Substitutions in an antibody Fv against a DUF4926 protein

The target is a DUF4926 domain-containing protein from Acidobacteriaceae.

Target sequence: MTPAERADLPSLTEKIVHLETVQGDKLMAKLLFVFDEGETPDLFCVEVERGQEGTWIEKPEAGYSILLADVASVKVEPNQ

Starting Fv, with the heavy chain (HC) and light chain (LC) each numbered sequentially: VH: QVQLVQSGAEVKKPGSSVKVSCKASGYNALRYAMSWVRQAPGQGLEYLGYIVPGVDYKNYNEKFKGRVTITADKSTSTAYMELSSLRSEDTAVYYCARGLLRYFTLLVLDVWGQGTMVTVSS VL: DVVMTQSPLSLPVTLGQPASISCRSSQSLLHRNGNNGLNWFQQRPGQSPRRLIYKASNRASGVPDRFSGSGSGTDFTLKISRVEAEDVGVYYCMQGLESPPTFGQGTKLEIK

In silico complex, binder last:
């Protein structure tokens, strides 16, 4: 993740994003907060899926923090 | 030094409610989950649910959904677990535990409170 | 719920000898990220649980290297290479992959 992409993460809070990890895992998630301070900077997100009405719904039990060092990219989902 | 200090022991009657507190110190409580786990006398551990106070994100064990409410007061770094409609089988030590819900580690519970004994008897 | 089954439930061990505790899950704990959501805890008499192992095989900070974890999928093992008197207590496995997190029934380690 570039420094510019990292600095922009707080602006993506409450948005549905495509998140890719450095190991190549791909997540569809809602970004809940970014903590870009201290020894272990991270973000918290909840995986999402399309509901029957075409809205995004949070998957049960799918909330995670991810170290910023483990994030390869974060892209806004255009169809919120 | 990360520390979790829980409220004192409680004796309750069936049908009542109990609210246990857990005060966090030594870390930023907004960025970690606070989990609740119970242990009946002489028995194993059972997970109740958690809150991430920074975003008010909650998850409950479905077994207790409707009876358990987990909240936090961000200004005092204190989490609360309330269990309603108490029964004798709810007699247990209730622990708070700091949770790290890291994608690559999955759920870990790295710091535990001292426990709060809740006794439900007539 | 994912059922976690430990064996043995009672484990008497001579000081200085190895100990081995098994934990089996009713479904795979291997996440798509390649890691197992399996934790081990120690509960000494009269104390709160203490984290020993996470991700099946990673020792937590401050845990002696005589403790090791292994396994993947549904079968996991905690080993103590040389049991010391301070190791007396109950050991629990916990899966942290599926909600709700669930624990094994515990293994009581005793010095015989």
């Amino acid at each position: 993740m570039t420094p510019a992409e990292r600095a922009d993460l707080p602006s993506l809070t409450e948005k549905i994003v495509h998140l890719e990890t450095v190991q190549g895992d791909k997540l569809m998630a809602k970004l809940l907060f970014v903590f870009d301070e201290g020894e272990t900077p991270d973000l918290f997100c909840v995986e999402v899926e399309r509901g029957q009405e075409g809205t995004w719904i949070e998957k049960p039990e799918a909330g995670y923090s991810i170290l910023l060092a483990d994030v390869a990219s974060v892209k806004v989902e255009p169809n919120q | 030094q990360v520390q979790l200090v829980q409220s004192g022991a409680e004796v309750k009657k069936p049908g009542s409610s109990v609210k246990v507190s857990c005060k966090a110190s030594g870390y930023n409580a907004l960025r970690y989950a606070m989990s609740w786990v119970r242990q009946a006398p002489g028995q194993g551990l059972e997970y109740l649910g958690y809150i991430v106070p920074g975003v008010d994100y909650k998850n409950y064990n479905e077994k207790f959904k409707g009876r358990v409410t987990i909240t936090a007061d961000k200004s005092t770094s204190t989490a609360y677990m309330e269990l309603s409609s108490l029964r004798s089988e709810d007699t247990a030590v209730y622990y708070c535990a700091r949770g790290l819900l890291r994608y690559f580690t999955l759920l870990v519970l790295d710091v535990w409170g001292q426990g709060t004994m809740v006794t439900v008897s007539s | 719920d994912v059922v976690m089954t430990q064996s043995p439930l009672s484990l008497p061990v001579t000081l200085g000898q190895p100990a081995s505790i098994s934990c089996r899950s009713s479904q795979s704990l291997l996440h798509r990220n390649g890691n197992n959501g399996l934790n081990w805890f120690q509960q000494r008499p009269g104390q709160s649980p203490r984290r020993l192992i996470y991700k099946a095989s990673n020792r937590a900070s401050g845990v002696p290297d005589r403790f090791s974890g292994s396994g993947s999928g549904t079968d996991f093992t905690l080993k103590i290479s040389r049991v010391e008197a301070e190791d007396v207590g109950v050991y629990y496995c916990m899966q942290g992959l599926e909600s709700p997190p669930t624990f094994g029934q515990g293994t009581k380690l005793e010095i015989k």

All structures and binding effects here are computed predictions, untested by experiment.

1. Problem: Explain briefly how HC Asn28 to Met changes predicted binding. Solution: It leaves binding about as is. In CDR-H1, Asn28 only grazes target Phe35, whereas Met packs against the ring. The added nonpolar contact brings no clear benefit, so the starting design remains the baseline.

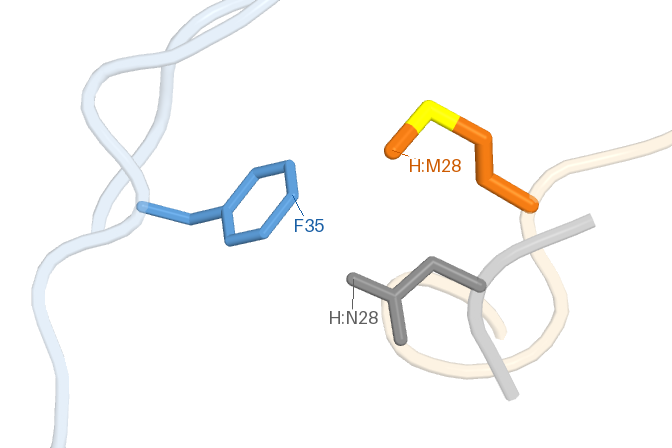
HC Asn28 to Met beside target Phe35, with the old side chain gray, the new one orange and the target blue. The close-ups each come from a single predicted structure, whose polar contacts are dashed; only those that persist from model to model count as bonds in the text.

2. Problem: How would you describe the impact of HC Tyr57 to Phe on modeled binding? Solution: Positive, most likely. This CDR-H2 ring keeps its contacts with target Phe44, Val46 and Gly63 and adds Pro60. Shedding the hydroxyl plausibly suits this largely nonpolar patch. The substitution joins the baseline.

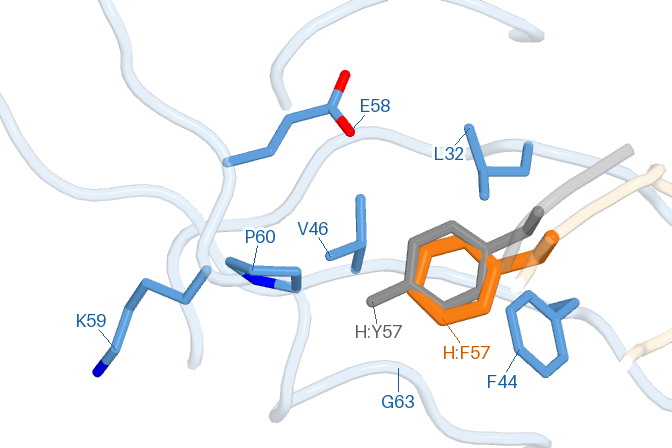
HC Tyr57 to Phe among target Phe44, Val46, Pro60 and Gly63.

3. Problem: Choose one label for HC Leu106 to Arg: beneficial, detrimental or neutral. Solution: Beneficial, by prediction. Either side chain at this CDR-H3 position only brushes target Tyr64. Elsewhere, HC Arg102 now packs against target Asp42, and LC Arg32 switches its salt bridge from target Glu47 to Asp25. The gain may be indirect, or reflect added positive charge near an acidic surface. Arg106 is carried forward.

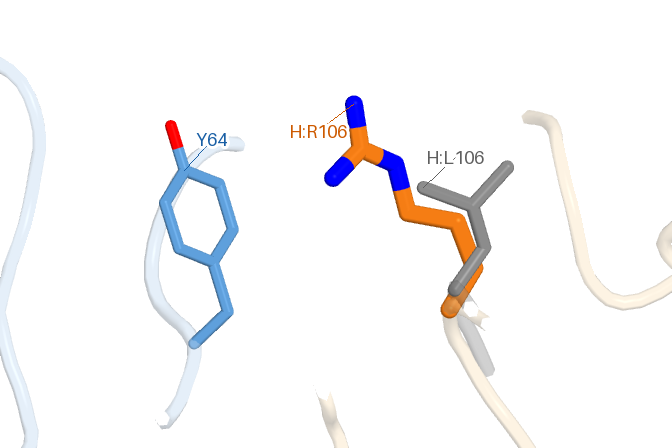
HC Leu106 to Arg near target Tyr64.

4. Problem: What would you expect HC Leu101 to Ile to do to binding strength? Solution: Probably nothing, the models suggest. Ile keeps this CDR-H3 residue's backbone-to-backbone hydrogen bond with target Ser65, but loses a further bond to that serine and the packing on target Tyr64. HC Arg106 now leans on that tyrosine, perhaps compensating. The baseline keeps Leu.

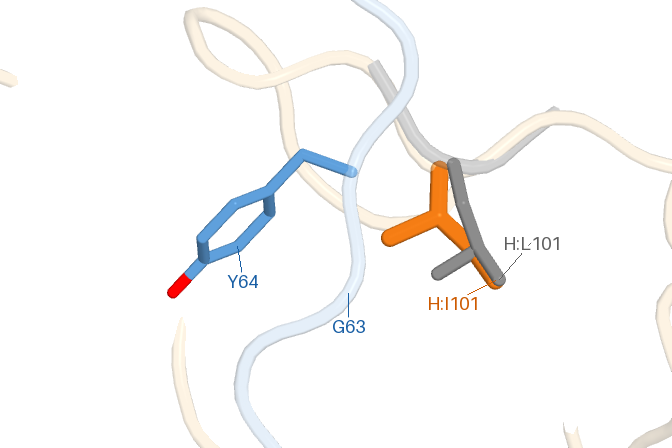
HC Leu101 to Ile beside target Gly63 and Tyr64.

5. Problem: What is the binding verdict on HC Tyr103 to Lys? Solution: Unfavorable, with much weaker predicted binding. In CDR-H3, Tyr103 lies against target Thr21, Asp25, Leu27, Tyr64 and Ile66, hydrogen-bonds to Asp25 and pairs with the Ser65 backbone. Lys keeps most of this but loses Thr21 and the bond to Asp25. A charge probably sits poorly among the nonpolar groups here. Tyr stays.

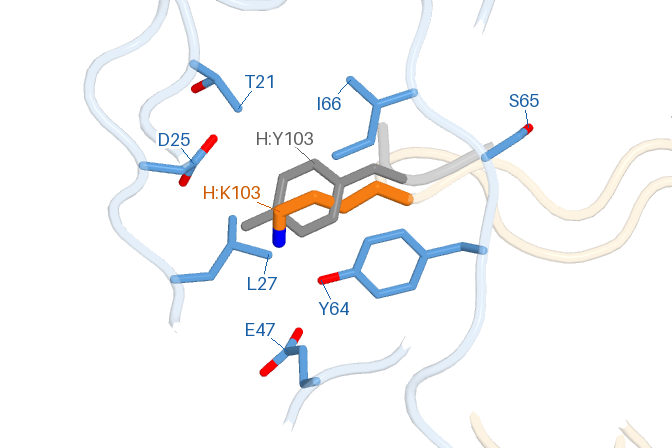
HC Tyr103 to Lys among target Thr21, Asp25, Leu27, Tyr64 and Ile66.

6. Problem: Explain briefly how HC Tyr103 to Arg changes predicted binding. Solution: It erodes binding severely. Arg forms a salt bridge with target Asp25 and a hydrogen bond to Tyr64, but gives up Thr21, Ile66 and the backbone bond to Ser65. HC Phe104 and LC Arg32 also lose contacts. The new polar bonds apparently cannot repay these losses, and the baseline stands.

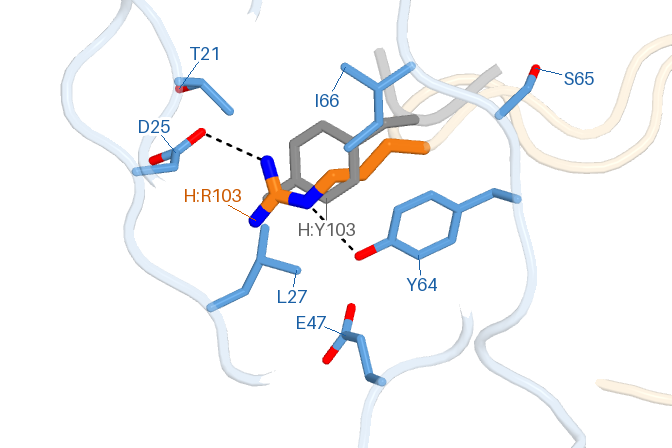
HC Tyr103 to Arg with target Asp25, Tyr64, Ser65 and Ile66.

7. Problem: How would you describe the impact of HC Arg31 to Val on modeled binding? Solution: Negative, most likely. From CDR-H1, Arg31 rests on target Phe35, hydrogen-bonds to the Thr40 backbone and forms a salt bridge with Asp42. Short, uncharged Val does none of this and merely skims target Phe33, which likely explains the decline. Arg is retained.

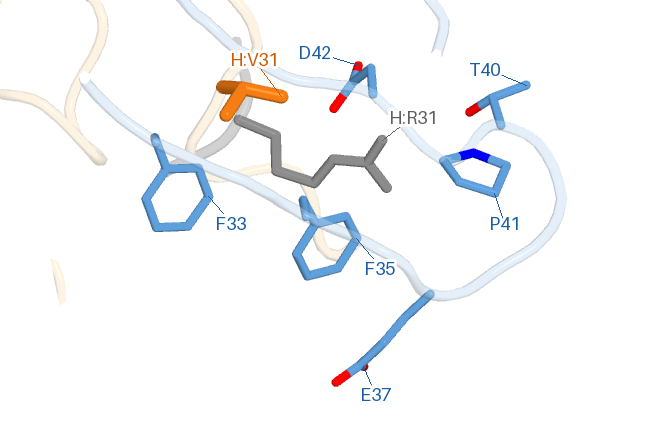
HC Arg31 to Val near target Phe33, Phe35, Thr40 and Asp42.

8. Problem: Is HC Tyr103 to Thr beneficial, detrimental or neutral? Solution: Strongly detrimental, by prediction. The mutant cannot be placed reliably on the target, so its contacts are unknown. Thr may be too short to cover the surface that Tyr spans around target Leu27, Tyr64 and Ile66. The baseline is unchanged.

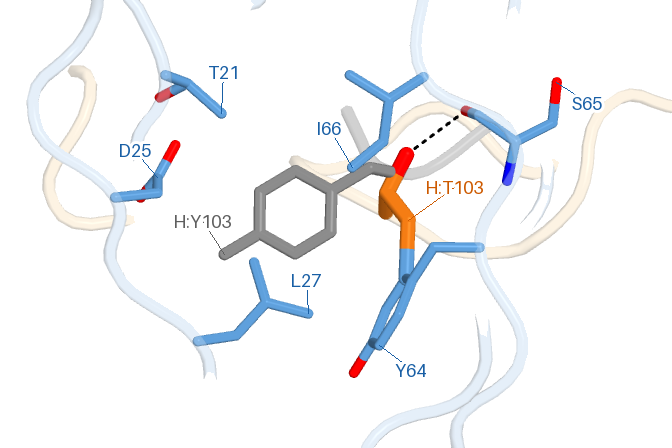
HC Tyr103 to Thr with target Leu27, Tyr64 and Ile66.

9. Problem: What would you expect HC Arg31 to Glu to do to binding strength? Solution: Probably weaken it greatly, according to the models. Glu loses the hold on target Phe35 and Asp42 and scarcely reaches Thr40, while HC Tyr103 loses its hydrogen bond to target Asp25. Repulsion from Asp42 could explain why Glu fares worse than Val. The mutant is set aside.

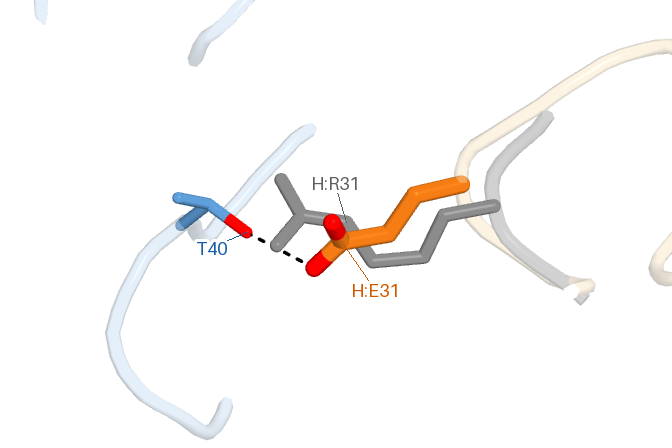
HC Arg31 to Glu near target Thr40, with the old binder laid onto the new pose.

10. Problem: What is the binding verdict on HC Leu101 to Pro? Solution: Indifferent, with no real change predicted. Pro trades packing on target Tyr64 for Phe44 and preserves the backbone pairing with Ser65. HC Leu100 and Arg106 gain contacts with target Ser65 and Tyr64, respectively, so the loop seems able to redistribute its packing. Leu remains in the baseline.

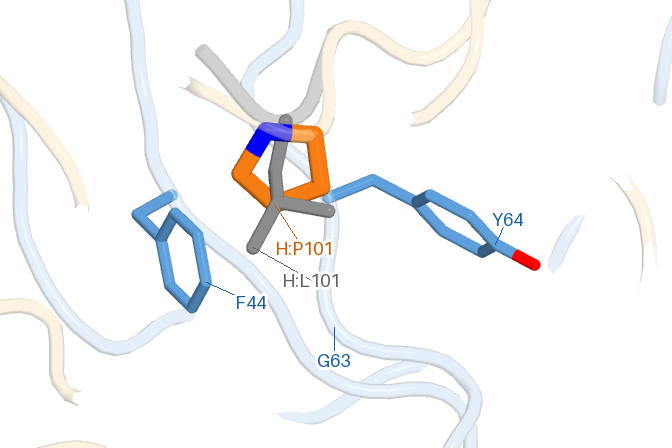
HC Leu101 to Pro beside target Phe44, Gly63 and Tyr64.

11. Problem: Explain briefly how LC Pro101 to Ala changes predicted binding. Solution: It boosts binding. Neither residue at this CDR-L3 position touches the target consistently, so contacts do not explain the gain. Releasing proline's backbone constraint might help the neighboring loops settle. Ala enters the baseline.

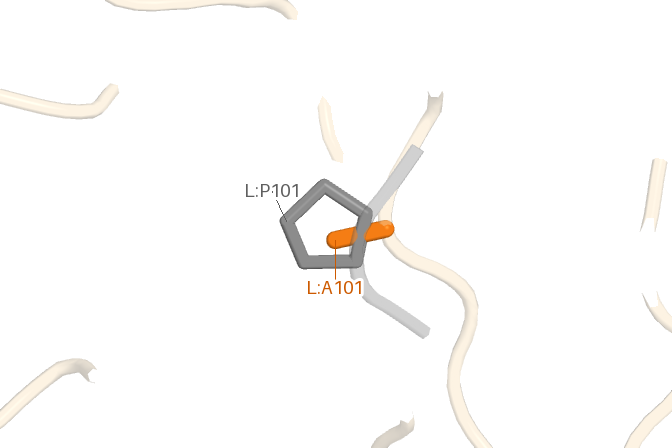
LC Pro101 to Ala, with no target residue close enough to draw.

12. Problem: With LC Ala101 in place, how would you describe the impact of HC Tyr103 to Arg on modeled binding? Solution: Very negative, most likely. Arg again bridges to target Asp25 while losing Thr21, Ile66 and the Ser65 backbone bond. HC Phe57 also slips off target Val46. The repeat suggests a local mismatch that the LC change does not relieve. Tyr is kept.

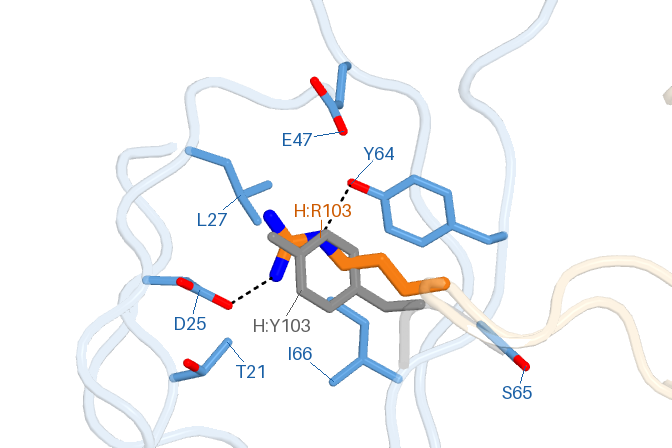
HC Tyr103 to Arg among target Thr21, Asp25, Ser65 and Ile66.

13. Problem: Choose one label for HC Leu101 to Phe: beneficial, detrimental or neutral. Solution: Detrimental, by a large predicted margin. Phe still bonds to target Ser65 through its backbone but loses Leu's packing on Gly63 and Tyr64. Next door, HC Arg102 stops packing against target Asp42 and Ser65. Since Ile and Pro are tolerated without packing on Tyr64, the ring's bulk is the likelier cause. The baseline holds.

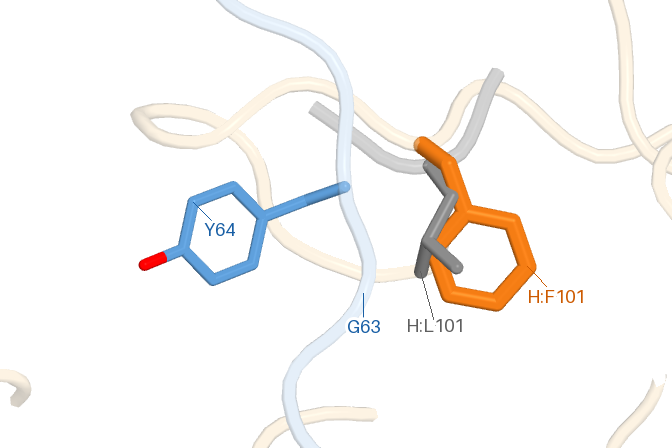
HC Leu101 to Phe beside target Gly63 and Tyr64.

14. Problem: What would you expect LC Gly96 to Ser to do to binding strength? Solution: Probably weaken it, the models indicate. This CDR-L3 position makes no lasting target contact before or after, so the interface offers no explanation. The loop may need glycine's small size or backbone freedom. Gly stays.

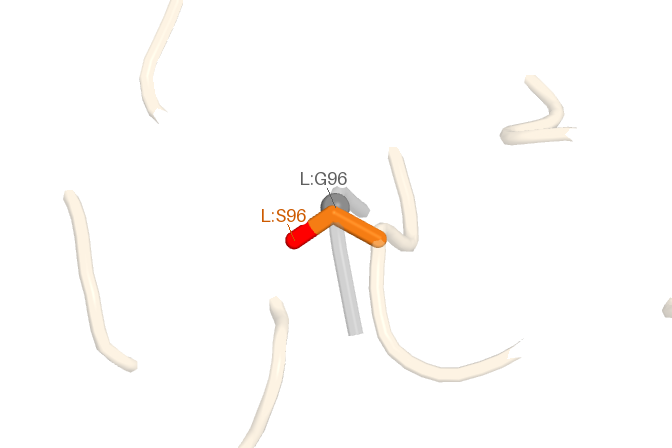
LC Gly96 to Ser, with no target residue near enough to show.

15. Problem: What is the binding verdict on HC Tyr103 to Met? Solution: Indifferent, with predicted binding about the same. Met keeps the packing on target Asp25, Leu27, Tyr64 and Ile66 and the Ser65 backbone bond, losing Thr21 and the hydrogen bond to Asp25. Lys keeps those same contacts yet fares far worse, so a long, uncharged side chain seems to matter more than the ring or hydroxyl. The baseline retains Tyr.

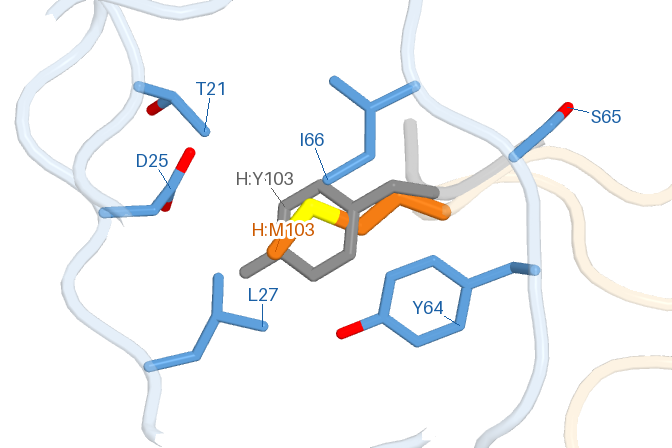
HC Tyr103 to Met among target Asp25, Leu27, Tyr64 and Ile66.

16. Problem: Explain briefly how HC Tyr103 to Val changes predicted binding. Solution: It erodes binding sharply. As with Thr, no trustworthy bound arrangement emerges from which to read contacts. Both residues are short and beta-branched, suggesting that nonpolar character is insufficient without the reach of Tyr or Met. The substitution is dropped.

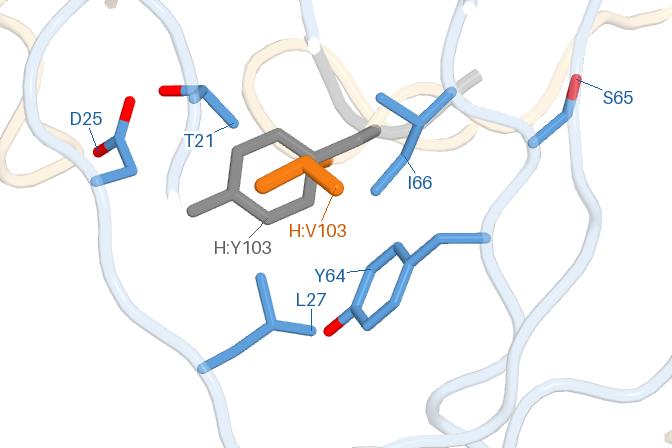
HC Tyr103 to Val with target Leu27, Tyr64 and Ile66.

17. Problem: How would you describe the impact of HC Arg102 to Val on modeled binding? Solution: Strongly negative, most likely. This CDR-H3 arginine forms a salt bridge with target Asp42, hydrogen-bonds to Ser65 and lies against both and Leu67. Val makes only glancing contact with Ser65, and HC Leu101 and Tyr103 lose interactions too. Arg probably supplies both charge pairing and support for the loop, and it stays.

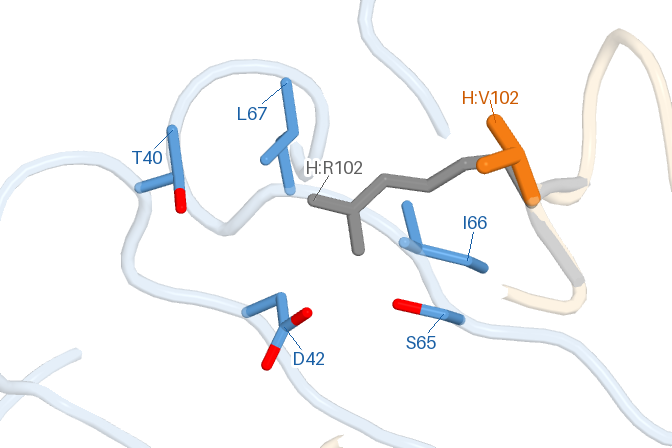
HC Arg102 to Val near target Asp42, Ser65 and Leu67.

The best design combines HC Tyr57 to Phe, HC Leu106 to Arg and LC Pro101 to Ala. It is predicted to bind far better than the starting Fv, with moderate confidence in its modeled interface.

Final sequence: VH: QVQLVQSGAEVKKPGSSVKVSCKASGYNALRYAMSWVRQAPGQGLEYLGYIVPGVDFKNYNEKFKGRVTITADKSTSTAYMELSSLRSEDTAVYYCARGLLRYFTRLVLDVWGQGTMVTVSS VL: DVVMTQSPLSLPVTLGQPASISCRSSQSLLHRNGNNGLNWFQQRPGQSPRRLIYKASNRASGVPDRFSGSGSGTDFTLKISRVEAEDVGVYYCMQGLESPATFGQGTKLEIK

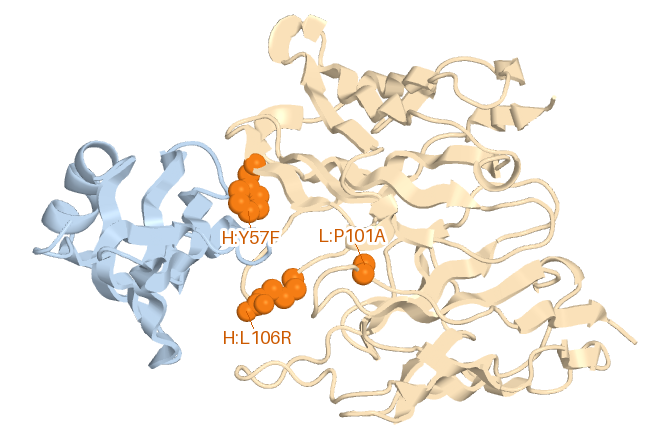
The final complex, with the target pale blue, the binder pale orange and the substituted side chains as orange spheres.

The predictions favor an interface carried mainly by the heavy chain. HC Arg31 and Arg102 both pair with target Asp42, while the backbones of HC 101 and 103 bond to target Ser65. HC 103 does best with a long, uncharged side chain, Tyr or Met, over target Leu27, Tyr64 and Ile66. HC 101 accepts Leu, Ile or Pro, and HC 57 prefers Phe to Tyr against target Phe44, Val46 and Pro60. Arg at HC 106, Ala at LC 101 and Gly at LC 96 are favored despite little or no direct contact. The models argue against Val or Glu at HC 31, Val at HC 102, Phe at HC 101, Ser at LC 96, and positively charged or short, branched residues at HC 103.